# An antibody Fv against the ZAP-70 SH2 domain

The target was an SH2 domain of the human tyrosine-protein kinase ZAP-70: WYHSSLTREEAERKLYSGAQTDGKFLLRPRKEQGTYALSLIYGKTVYHYLISQDKAGKYCIPEGTKFDTLWQLVEYLKLKADGLIYCLKEAC

The starting binder was an antibody Fv: VH: QVQLVQSGAEVKKPGASVKVSCKASGYDFTNYQMNWVRQATGQGLEWMGWMYPHNGETGYAQKFQGRVTMTRNTSISTAYMELSSLRSEDTAVYYCARRGIGEDDPGDQRGGVWGQGTTVTVSS VL: QSVLTQPPSVSAAPGQKVTISCSGSSSNIGRYYVYWYQQLPGTAPKLLIYSDDKRPSGIPDRFSGSKSGTSATLGITGLQTGDEADYYCGTYDSSLSGALVFGGGTKLTVL

Predicted structure:
């Protein structure tokens, strides 16, 4: 699910290709260091959420629980939407 | 411009209900969680619950369970909070506050975008 | 009782510095970003600090935020009479199903 060089537009194209099942998602880096984006499909629309890394190196969505790794954050968001429009399901 | 504009002040008698509206503009109303918070005179802020407009899902603070109903009308981008069986302790200013977690949401919206408040007075 | 503990009041003279503490637990401040709000009399709360230590556009740098473990601190330097207000810390709490929680508020008096 981690894509080291996708742009926002490329992520949308990748998510719209194939089955457009609710909860299909990917992660991508952003130009600003220490930030990532979570791109998620729901209702055949792609939504983009910010992920930040704090000074202690922990990852979170804004106003969300902090985790030591992106993997732990993703596994948590598969269980709880926590402000996302939908839970993460199938990795793209 | 992201804005939340609330309905006007209300005066109610004990035992009545009140329904406060919160009209959103400047963003896609269905895609953002809405919180309701109140503040009694001279008191602190008290969270009442959240509502997610796209599906109407809610989570209420235990104190208000059974008395509060949070709803929306997506066609007019408006959230509602209804509080029943009013008593004098419910006299407060009621605020709606939008949660902002999108990639493009400005950082200063991440602590919430707040409505102007609605004063509800419960008097016998 | 508020989930987050703040002193009920603080005071100082114009030009001085104050700090306002916000004490929580591992289920709130220890896990979530902290926000600080200023509430001038008769107005809605205004965001002063977001994401522990960041200032929104238009907030002067004499307002600062910090966090250590399960405690957060708002610092205000160069106090002005216009700073008289109530100040609240806010965050989320995992033990309350991700509820938004606030401190009881701190009244700042500038003498």
């Amino acid at each position: 699910w981690y894509h080291s060089s996708l742009t926002r537009e490329e992520a949308e194209r990748k998510l719209y290709s194939g089955a457009q099942t609710d909860g299909k998602f990917l992660l991508r880096p952003r130009k600003e260091q220490g930030t990532y984006a979570l791109s998620l499909i729901y209702g055949k629309t792609v939504y983009h959420y910010l992920i930040s890394q704090d000074k202690a190196g922990k990852y979170c969505i804004p106003e969300g629980t902090k985790f030591d790794t992106l993997w732990q954050l993703v596994e948590y968001l598969k269980l709880k939407a926590d402000g996302l429009i939908y839970c993460l399901k199938e990795a793209c | 411009q992201v804005q939340l504009v609330q309905s006007g002040a209300e005066v109610k008698k004990p035992g009545a209900s009140v329904k406060v509206s919160c009209k959103a503009s400047g963003y896609d109303f269905t895609n953002y969680q809405m919180n309701w918070v109140r503040q009694a005179t001279g008191q602190g802020l008290e969270w009442m619950g959240w509502m997610y407009p796209h599906n109407g899902e809610t989570g209420y603070a235990q104190k208000f369970q059974g008395r509060v109903t949070m709803t929306r009308n997506t066609s007019i981008s408006t959230a509602y909070m209804e509080l029943s069986s009013l008593r004098s302790e419910d006299t407060a200013v009621y605020y709606c506050a939008r949660r902002g977690i999108g990639e493009d949401d400005p950082g200063d919206q991440r602590g919430g975008v707040w409505g102007q408040g609605t004063t509800v007075t419960v008097s016998s | 009782q508020s989930v987050l503990t703040q002193p009920p009041s603080v005071s100082a003279a114009p030009g001085q510095k104050v700090t306002i503490s916000c004490s929580g637990s591992s289920s709130n401040i220890g896990r979530y970003y902290v926000y600080w709000y200023q509430q001038l009399p008769g107005t809605a709360p205004k965001l002063l600090i977001y994401s522990d230590d960041k200032r929104p556009s238009g907030i002067p740098d004499r307002f600062s935020g910090s966090k250590s473990g399960t405690s957060a601190t708002l610092g205000i330097t160069g106090l002005q009479t216009g700073d008289e207000a109530d100040y609240y810390c806010g965050t989320y709490d995992s033990s309350l199903s991700g509820a938004l929680v606030f401190g009881g508020g701190t009244k700042l008096t500038v003498l």

Residues are numbered sequentially along each chain; binder residues carry VH or VL, and the others belong to the target. The site ran from a basic cluster of Arg8, Arg28 and Arg30, across the strand bearing Tyr47 to Leu50, to loops around Glu63 and Gly83. CDR-H3 spanned these features, CDR-H2 lay near Tyr42 and Ile85, and VL covered Glu63 to Lys66.

All structures and outcomes were computed rather than measured, with effects on binding read from the scores of predicted interfaces. Each candidate was made from the template, the best design up to that point.

## CDR-H3 and the central strand

The first candidate changed VH isoleucine 101 to alanine and VH aspartate 104 to tryptophan, and was a far poorer predicted binder. VH Ile101 had nestled among Tyr49, Pro62, Gly83 and Leu84, while VH Asp104 formed a salt bridge with Arg8. The altered Fv could not be placed reliably, and either loss might have been responsible.

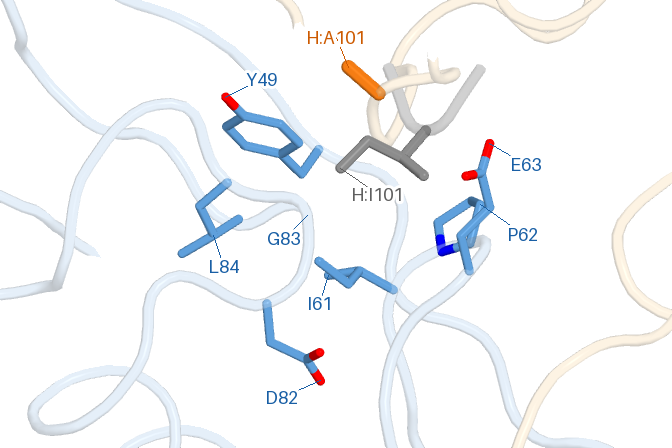
VH isoleucine 101 to alanine near Tyr49, Pro62 and Gly83, with the old side chain gray, the new one orange and target residues blue. In every panel, a dashed line is a polar contact in that particular model; only those that persist from model to model count as bonds in the text.

With VH arginine 99 to tyrosine, the modelled interface deteriorated sharply. The arginine had made a salt bridge with Glu63 and hydrogen bonds to the backbones of Glu63 and Asp82. No convincing complex remained, suggesting that this acidic patch needed a positive, hydrogen-donating partner.

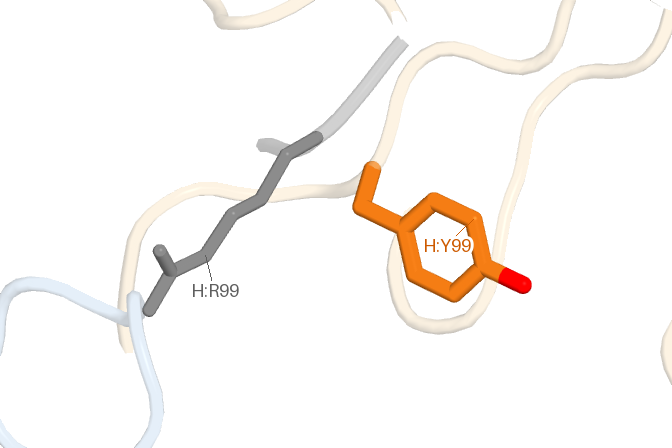
VH arginine 99 to tyrosine, with the old binder laid onto the new pose and no target residue near enough to draw.

Changing VH glycine 100 to asparagine and VH glycine 102 to tyrosine improved the modelled interface, giving a new template. VH residue 100 still only grazed Pro62 and Glu63, but VH Tyr102 now lay against Tyr47 and Tyr49. That packing may have outweighed losses elsewhere, including the VH Arg99 salt bridge, although the two substitutions were not separated here.

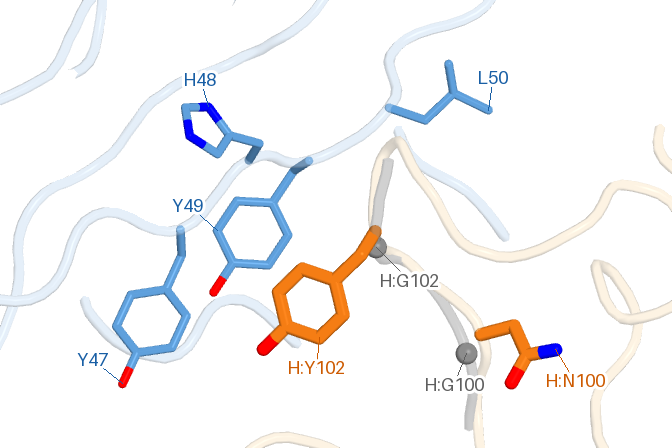
VH glycine 102 to tyrosine and VH glycine 100 to asparagine, with the strand from Tyr47 to Leu50.

VH isoleucine 101 to leucine was far inferior by the score. Both isomers touched Tyr49 and Gly83 and made a backbone hydrogen bond with Leu50. VH Arg110 lost contact with Leu50 while VH Arg99 regained its salt bridge, so the contacts did not explain so large a drop.

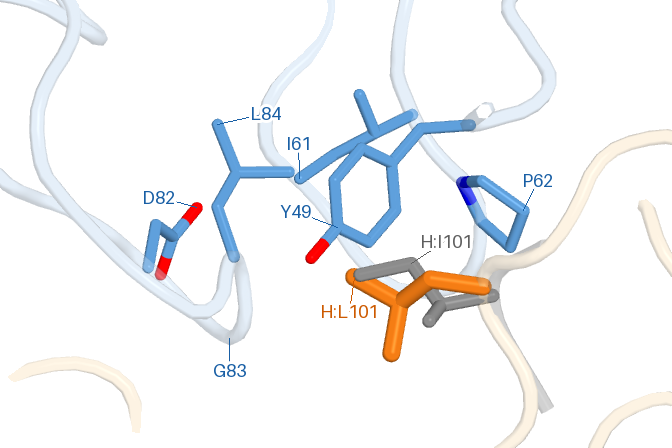
VH isoleucine 101 to leucine among Tyr49, Pro62 and Gly83.

VH tyrosine 102 to phenylalanine left the score about level, and the template kept its tyrosine. The ring still met Tyr47 and Tyr49, so the hydroxyl seemed to add little.

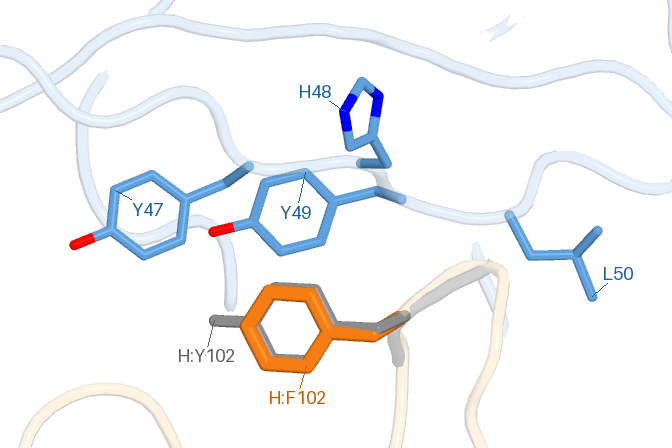
VH tyrosine 102 to phenylalanine beside Tyr47 and Tyr49.

## CDR-H3 and its neighbouring loops

The next candidate combined VH tyrosine 52 to phenylalanine, VH histidine 54 to glutamine, VH isoleucine 101 to leucine and VL tyrosine 33 to glutamate. It was a better predicted binder and became the template. VH Phe52 kept Ile85 but gave up Leu84 and the hydrogen bond to Gly83, VH Gln54 gained a hydrogen bond to Tyr42, and VH Leu101 added contact with Pro62. VL Glu33 stayed against Cys60, trading the ring's broader packing for a hydrogen bond to the Glu63 backbone. No single substitution could be credited, but the leucine that had been so costly alone was acceptable in this company.

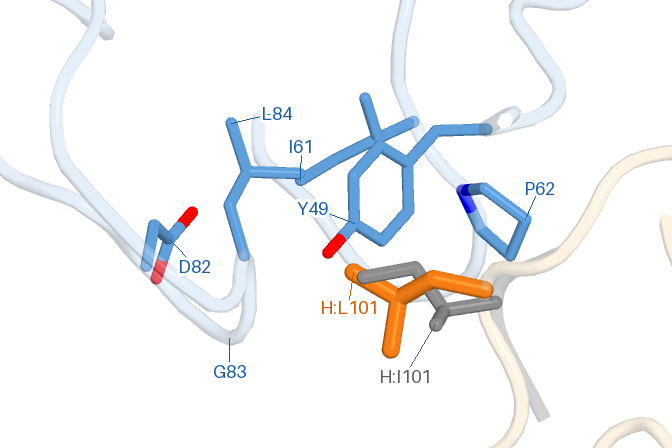
VH isoleucine 101 to leucine, with Tyr49, Pro62, Gly83 and Leu84.

VH glutamate 103 to tyrosine with VL arginine 31 to glutamate gave a much poorer predicted binder, with no dependable placement. VH Glu103 had formed salt bridges with Arg8, Arg28 and Arg30, and VL Arg31 had hydrogen-bonded to Thr65. Taking a carboxylate out of that basic cluster was the likelier cause, though the charge reversal in VL may have contributed.

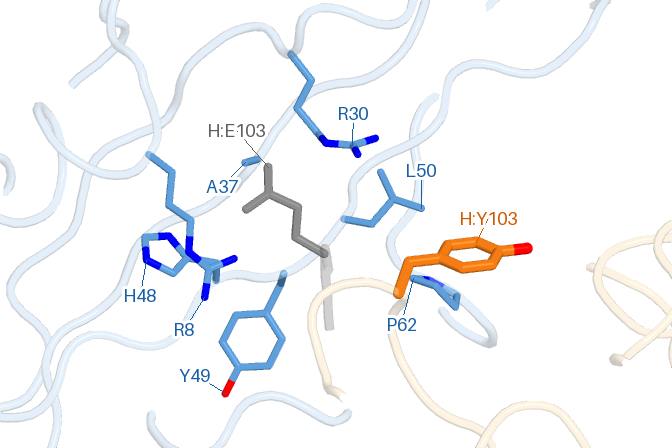
VH glutamate 103 to tyrosine near Arg8, Arg30 and His48.

The modelled interface deteriorated greatly on changing VH tyrosine 102 to leucine. Leucine still touched Tyr49, but lost the hydrogen bond to it and the packing against Tyr47. The bond from VH Gln54 to Tyr42 also disappeared, so the cost may have involved neighbouring positions.

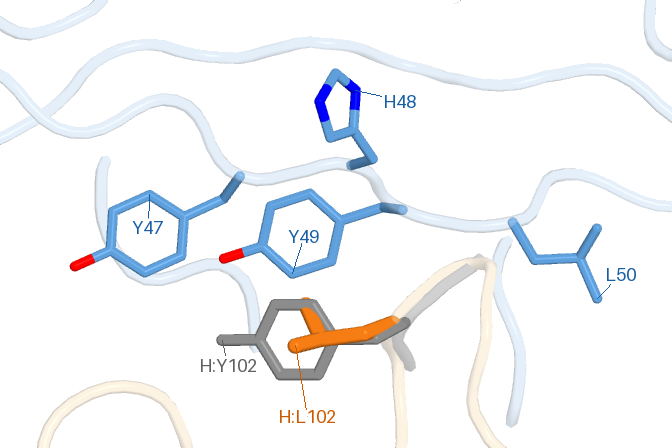
VH tyrosine 102 to leucine beside Tyr47 and Tyr49.

## The Glu63 loop and the rim of the site

VL tyrosine 32 to lysine with VL tyrosine 92 to tryptophan was superior by the score, and both were carried forward. VL Lys32 preserved the packing against Gly64 and Thr65, adding a hydrogen bond to Thr65 and a salt bridge with Asp82. VL Trp92 engaged Glu63 much as the tyrosine had, and VH Arg99 recovered its salt bridge. Better charge pairing with this acidic patch plausibly helped the pair.

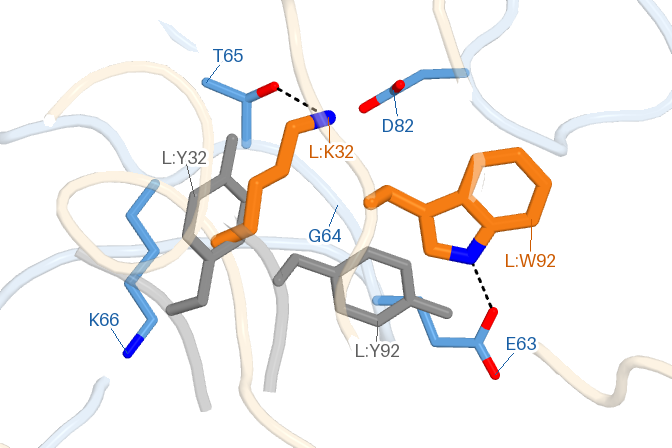
VL tyrosine 32 to lysine and VL tyrosine 92 to tryptophan around Glu63, Thr65 and Asp82.

VH asparagine 31 to phenylalanine improved the modelled interface slightly and entered the template. The ring gave up a hydrogen bond to Tyr47 but covered both Tyr47 and Thr45, apparently a modestly favorable exchange.

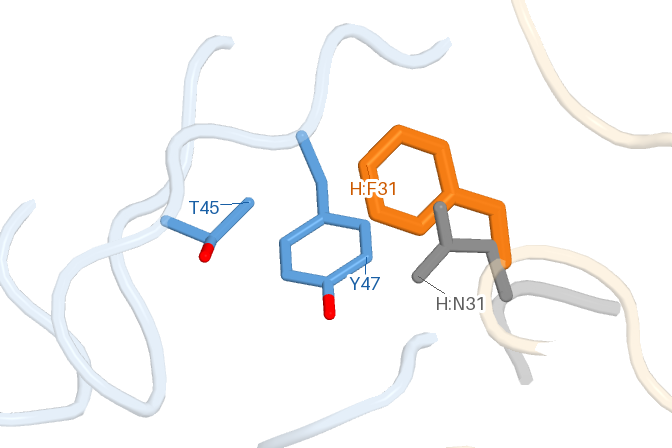
VH asparagine 31 to phenylalanine beside Thr45 and Tyr47.

Changing VH glutamine 54 to isoleucine made no appreciable difference to the score, so the glutamine stayed. Contact moved from Tyr42 to Ile85, one patch of packing seemingly worth about as much as the other.

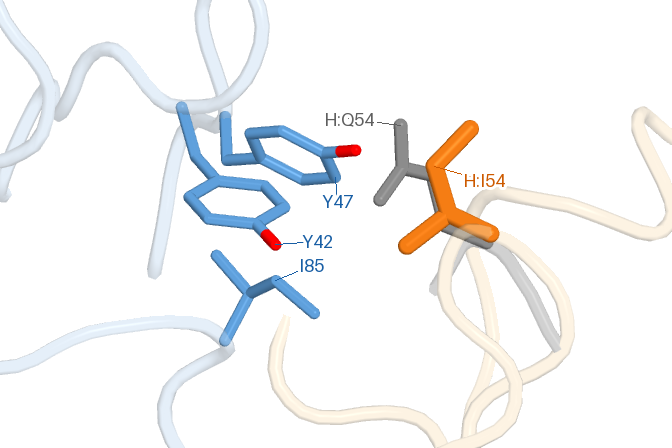
VH glutamine 54 to isoleucine near Tyr42, Tyr47 and Ile85.

A candidate carrying VH glutamate 57 to tryptophan, VL arginine 31 to tyrosine, VL aspartate 52 to tryptophan and VL tryptophan 92 to tyrosine was far inferior by the score. VH Trp57 found a new contact with Tyr86, and VL Tyr31 kept the backbone bond with Lys66. However, VL residue 52 lost its salt bridge with Lys66, and VL residue 92 its hydrogen bond to Glu63. The added aromatic surface apparently could not replace these polar contacts.

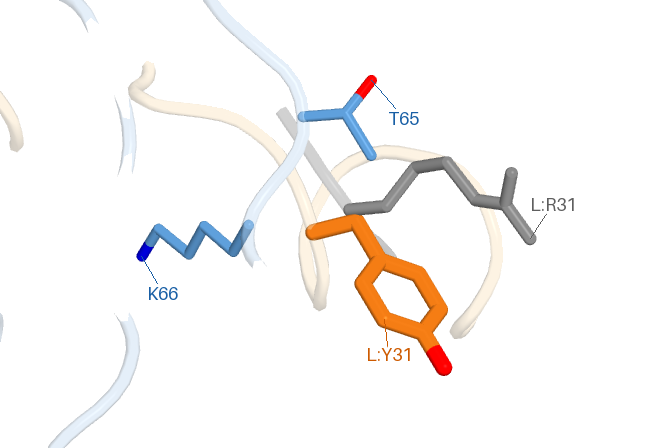
VL arginine 31 to tyrosine beside Thr65 and Lys66.

## The centre of the site and its VL flank

Together, VH glutamine 54 to alanine, VH leucine 101 to isoleucine, VH tyrosine 102 to glycine and VL lysine 32 to histidine made a poorer predicted binder. VH Ala54 touched Ile85 instead of Tyr42, VH Ile101 did not reach Glu63, and VH Gly102 only skimmed the strand. VL His32 held on to Thr65 but lacked the salt bridge with Asp82. The cost could not be divided among these changes.

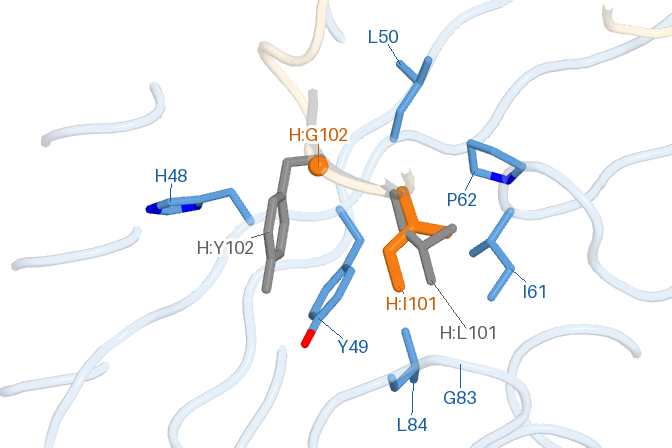
VH leucine 101 to isoleucine and VH tyrosine 102 to glycine near Tyr49, Leu50 and Pro62.

VL glutamate 33 to glycine with VL tryptophan 92 to tyrosine was probably inferior by the score and was not kept. Both positions lost their hydrogen bonds to Glu63, the glycine no longer reached Cys60, and VH Arg99 lost its salt bridge. A looser hold on Glu63 would fit a decline.

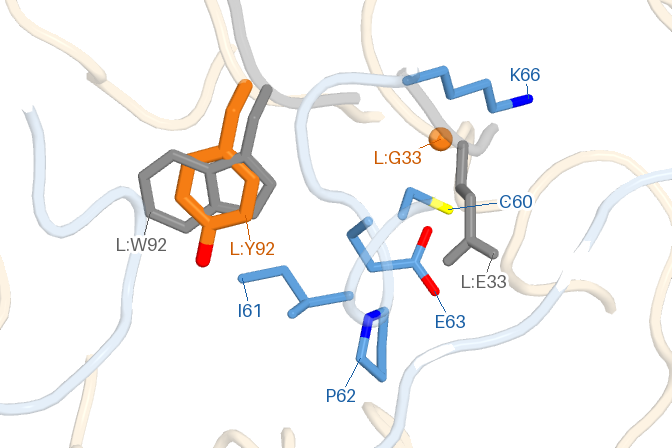
VL glutamate 33 to glycine and VL tryptophan 92 to tyrosine near Cys60 and Glu63.

On its own, VH tyrosine 102 to glycine gave a comparable predicted binder, and the template was unchanged. Packing against Tyr47 and Tyr49 vanished, while VH Asp104 gained a salt bridge with Arg30, perhaps in compensation. The ring was thus dispensable in this template, which made its loss alone an incomplete explanation for the earlier leucine result.

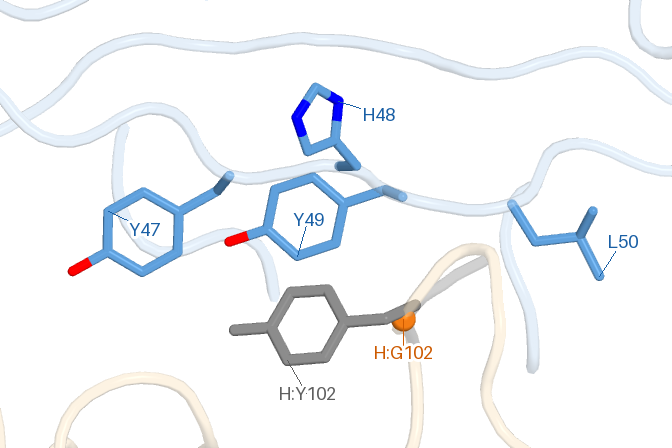
VH tyrosine 102 to glycine along the strand from Tyr47 to Leu50.

With VH asparagine 55 to valine and VH leucine 101 to asparagine, the modelled interface deteriorated. VH Val55 exchanged a hydrogen bond to Tyr42 for packing against Tyr42 and Ile85. VH Asn101 kept the backbone bond with Leu50 and gained a hydrogen bond to the Gly83 backbone, while the VH Arg99 salt bridge was lost. Burying an amide beside Tyr49 and Pro62 may have been costly, but neither substitution was tested alone.

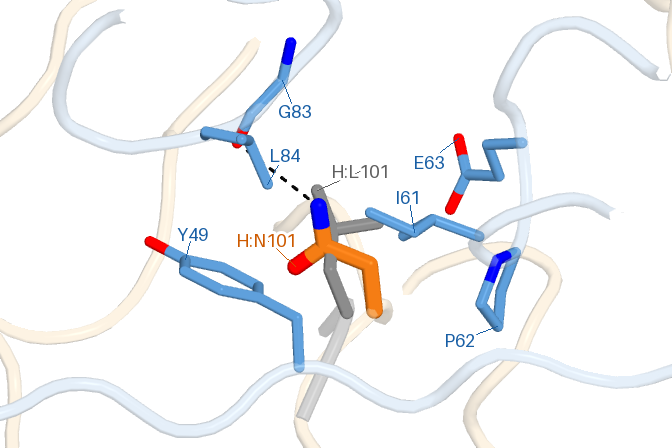
VH leucine 101 to asparagine among Tyr49, Ile61, Pro62 and Gly83.

VL arginine 31 to aspartate, VL lysine 32 to asparagine, VL glutamate 33 to tryptophan and VL tryptophan 92 to phenylalanine produced a far poorer predicted binder. The replaced residues had supplied hydrogen bonds to Glu63, Thr65 and Lys66 and the salt bridge with Asp82. With that whole network altered, the complex was too uncertain for new contacts to be read.

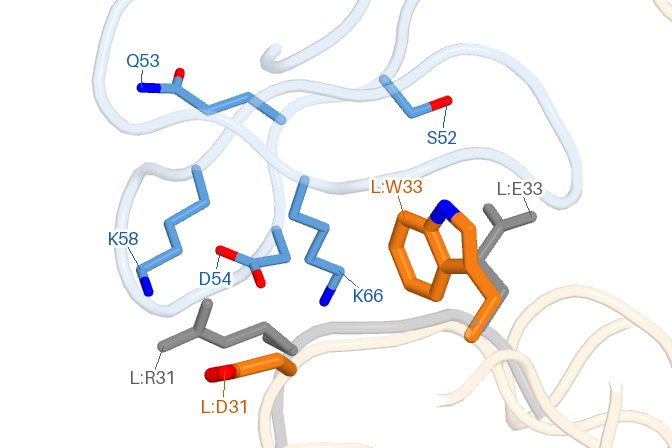
VL glutamate 33 to tryptophan and VL arginine 31 to aspartate near Asp54, Lys58 and Lys66, with the old binder laid onto the new pose.

## CDR-H2 beside Ile85

VH phenylalanine 52 to glutamate improved the modelled interface and was adopted. Both side chains rested against Ile85 and no new salt bridge appeared, so the contacts left the gain unexplained.

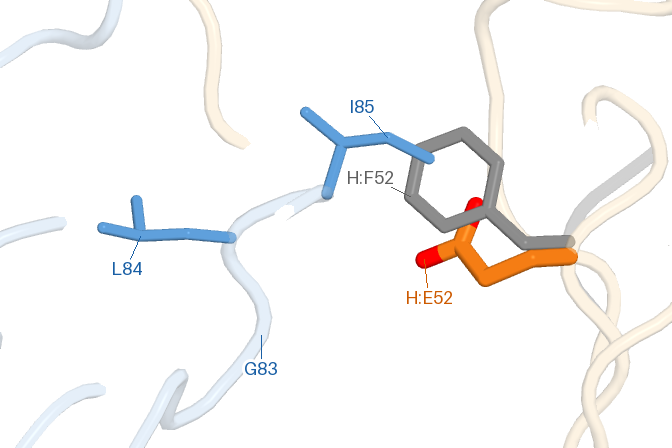
VH phenylalanine 52 to glutamate beside Gly83, Leu84 and Ile85.

VH glutamate 52 to tyrosine with VH tyrosine 102 to leucine was inferior by the score. VH Tyr52 added hydrogen bonds to Tyr49 and the Gly83 backbone, along with contact to Leu84, whereas VH Leu102 again failed to reach Tyr47. The leucine had been harmful before and was a reasonable suspect, though removing the glutamate may also have mattered.

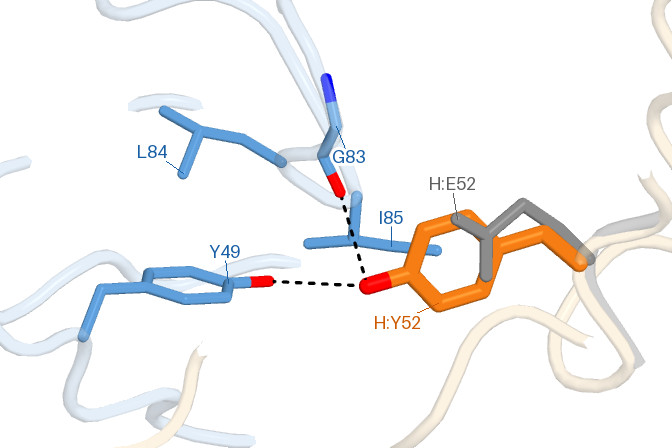
VH glutamate 52 to tyrosine near Tyr49, Gly83 and Ile85.

## The whole interface

The best design overall was the template that acquired VH Glu52: VH: QVQLVQSGAEVKKPGASVKVSCKASGYDFTFYQMNWVRQATGQGLEWMGWMEPQNGETGYAQKFQGRVTMTRNTSISTAYMELSSLRSEDTAVYYCARRNLYEDDPGDQRGGVWGQGTTVTVSS VL: QSVLTQPPSVSAAPGQKVTISCSGSSSNIGRKEVYWYQQLPGTAPKLLIYSDDKRPSGIPDRFSGSKSGTSATLGITGLQTGDEADYYCGTWDSSLSGALVFGGGTKLTVL

It was a far better predicted binder than the starting Fv, with a confidently modelled interface. It differed by VH Phe31, Glu52, Gln54, Asn100, Leu101 and Tyr102, and by VL Lys32, Glu33 and Trp92.

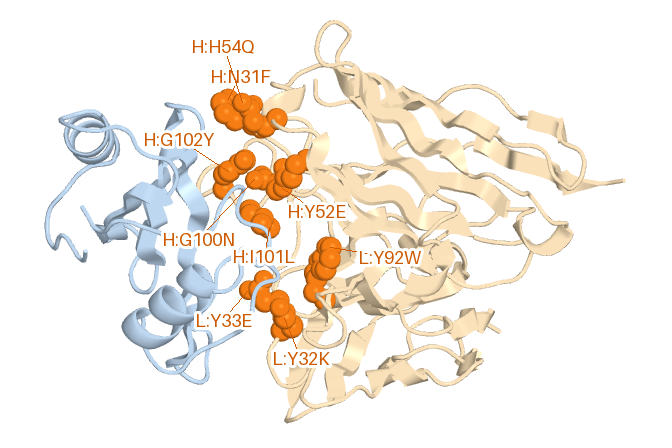
The final complex, with the target pale blue, the binder pale orange and side chains that differ from the start as orange spheres.

The predictions favored a binder that matched the charges at both ends of the site. Acidic VH Glu103 and VH Asp104 faced the arginine cluster, while basic VH Arg99 and VL Lys32 met Glu63 and Asp82. Hydrogen bonds from VL Glu33 and VL Trp92 further held Glu63, and VL Asp52 paired with Lys66. Of these positions, only VH Arg99 was tested alone.

Between the charged patches, the predictions favored a large aliphatic residue at VH 101, with the choice of isomer depending on its surroundings. At the rim they preferred glutamate to phenylalanine at VH 52 and, slightly, phenylalanine to asparagine at VH 31. VH 54 accepted glutamine or isoleucine, and VH 102 accepted tyrosine, phenylalanine or, in a later template, glycine. The changes to avoid were leucine at VH 102, tyrosine at VH 99, and combinations that put a small or polar residue at VH 101 or traded salt bridges for aromatic bulk.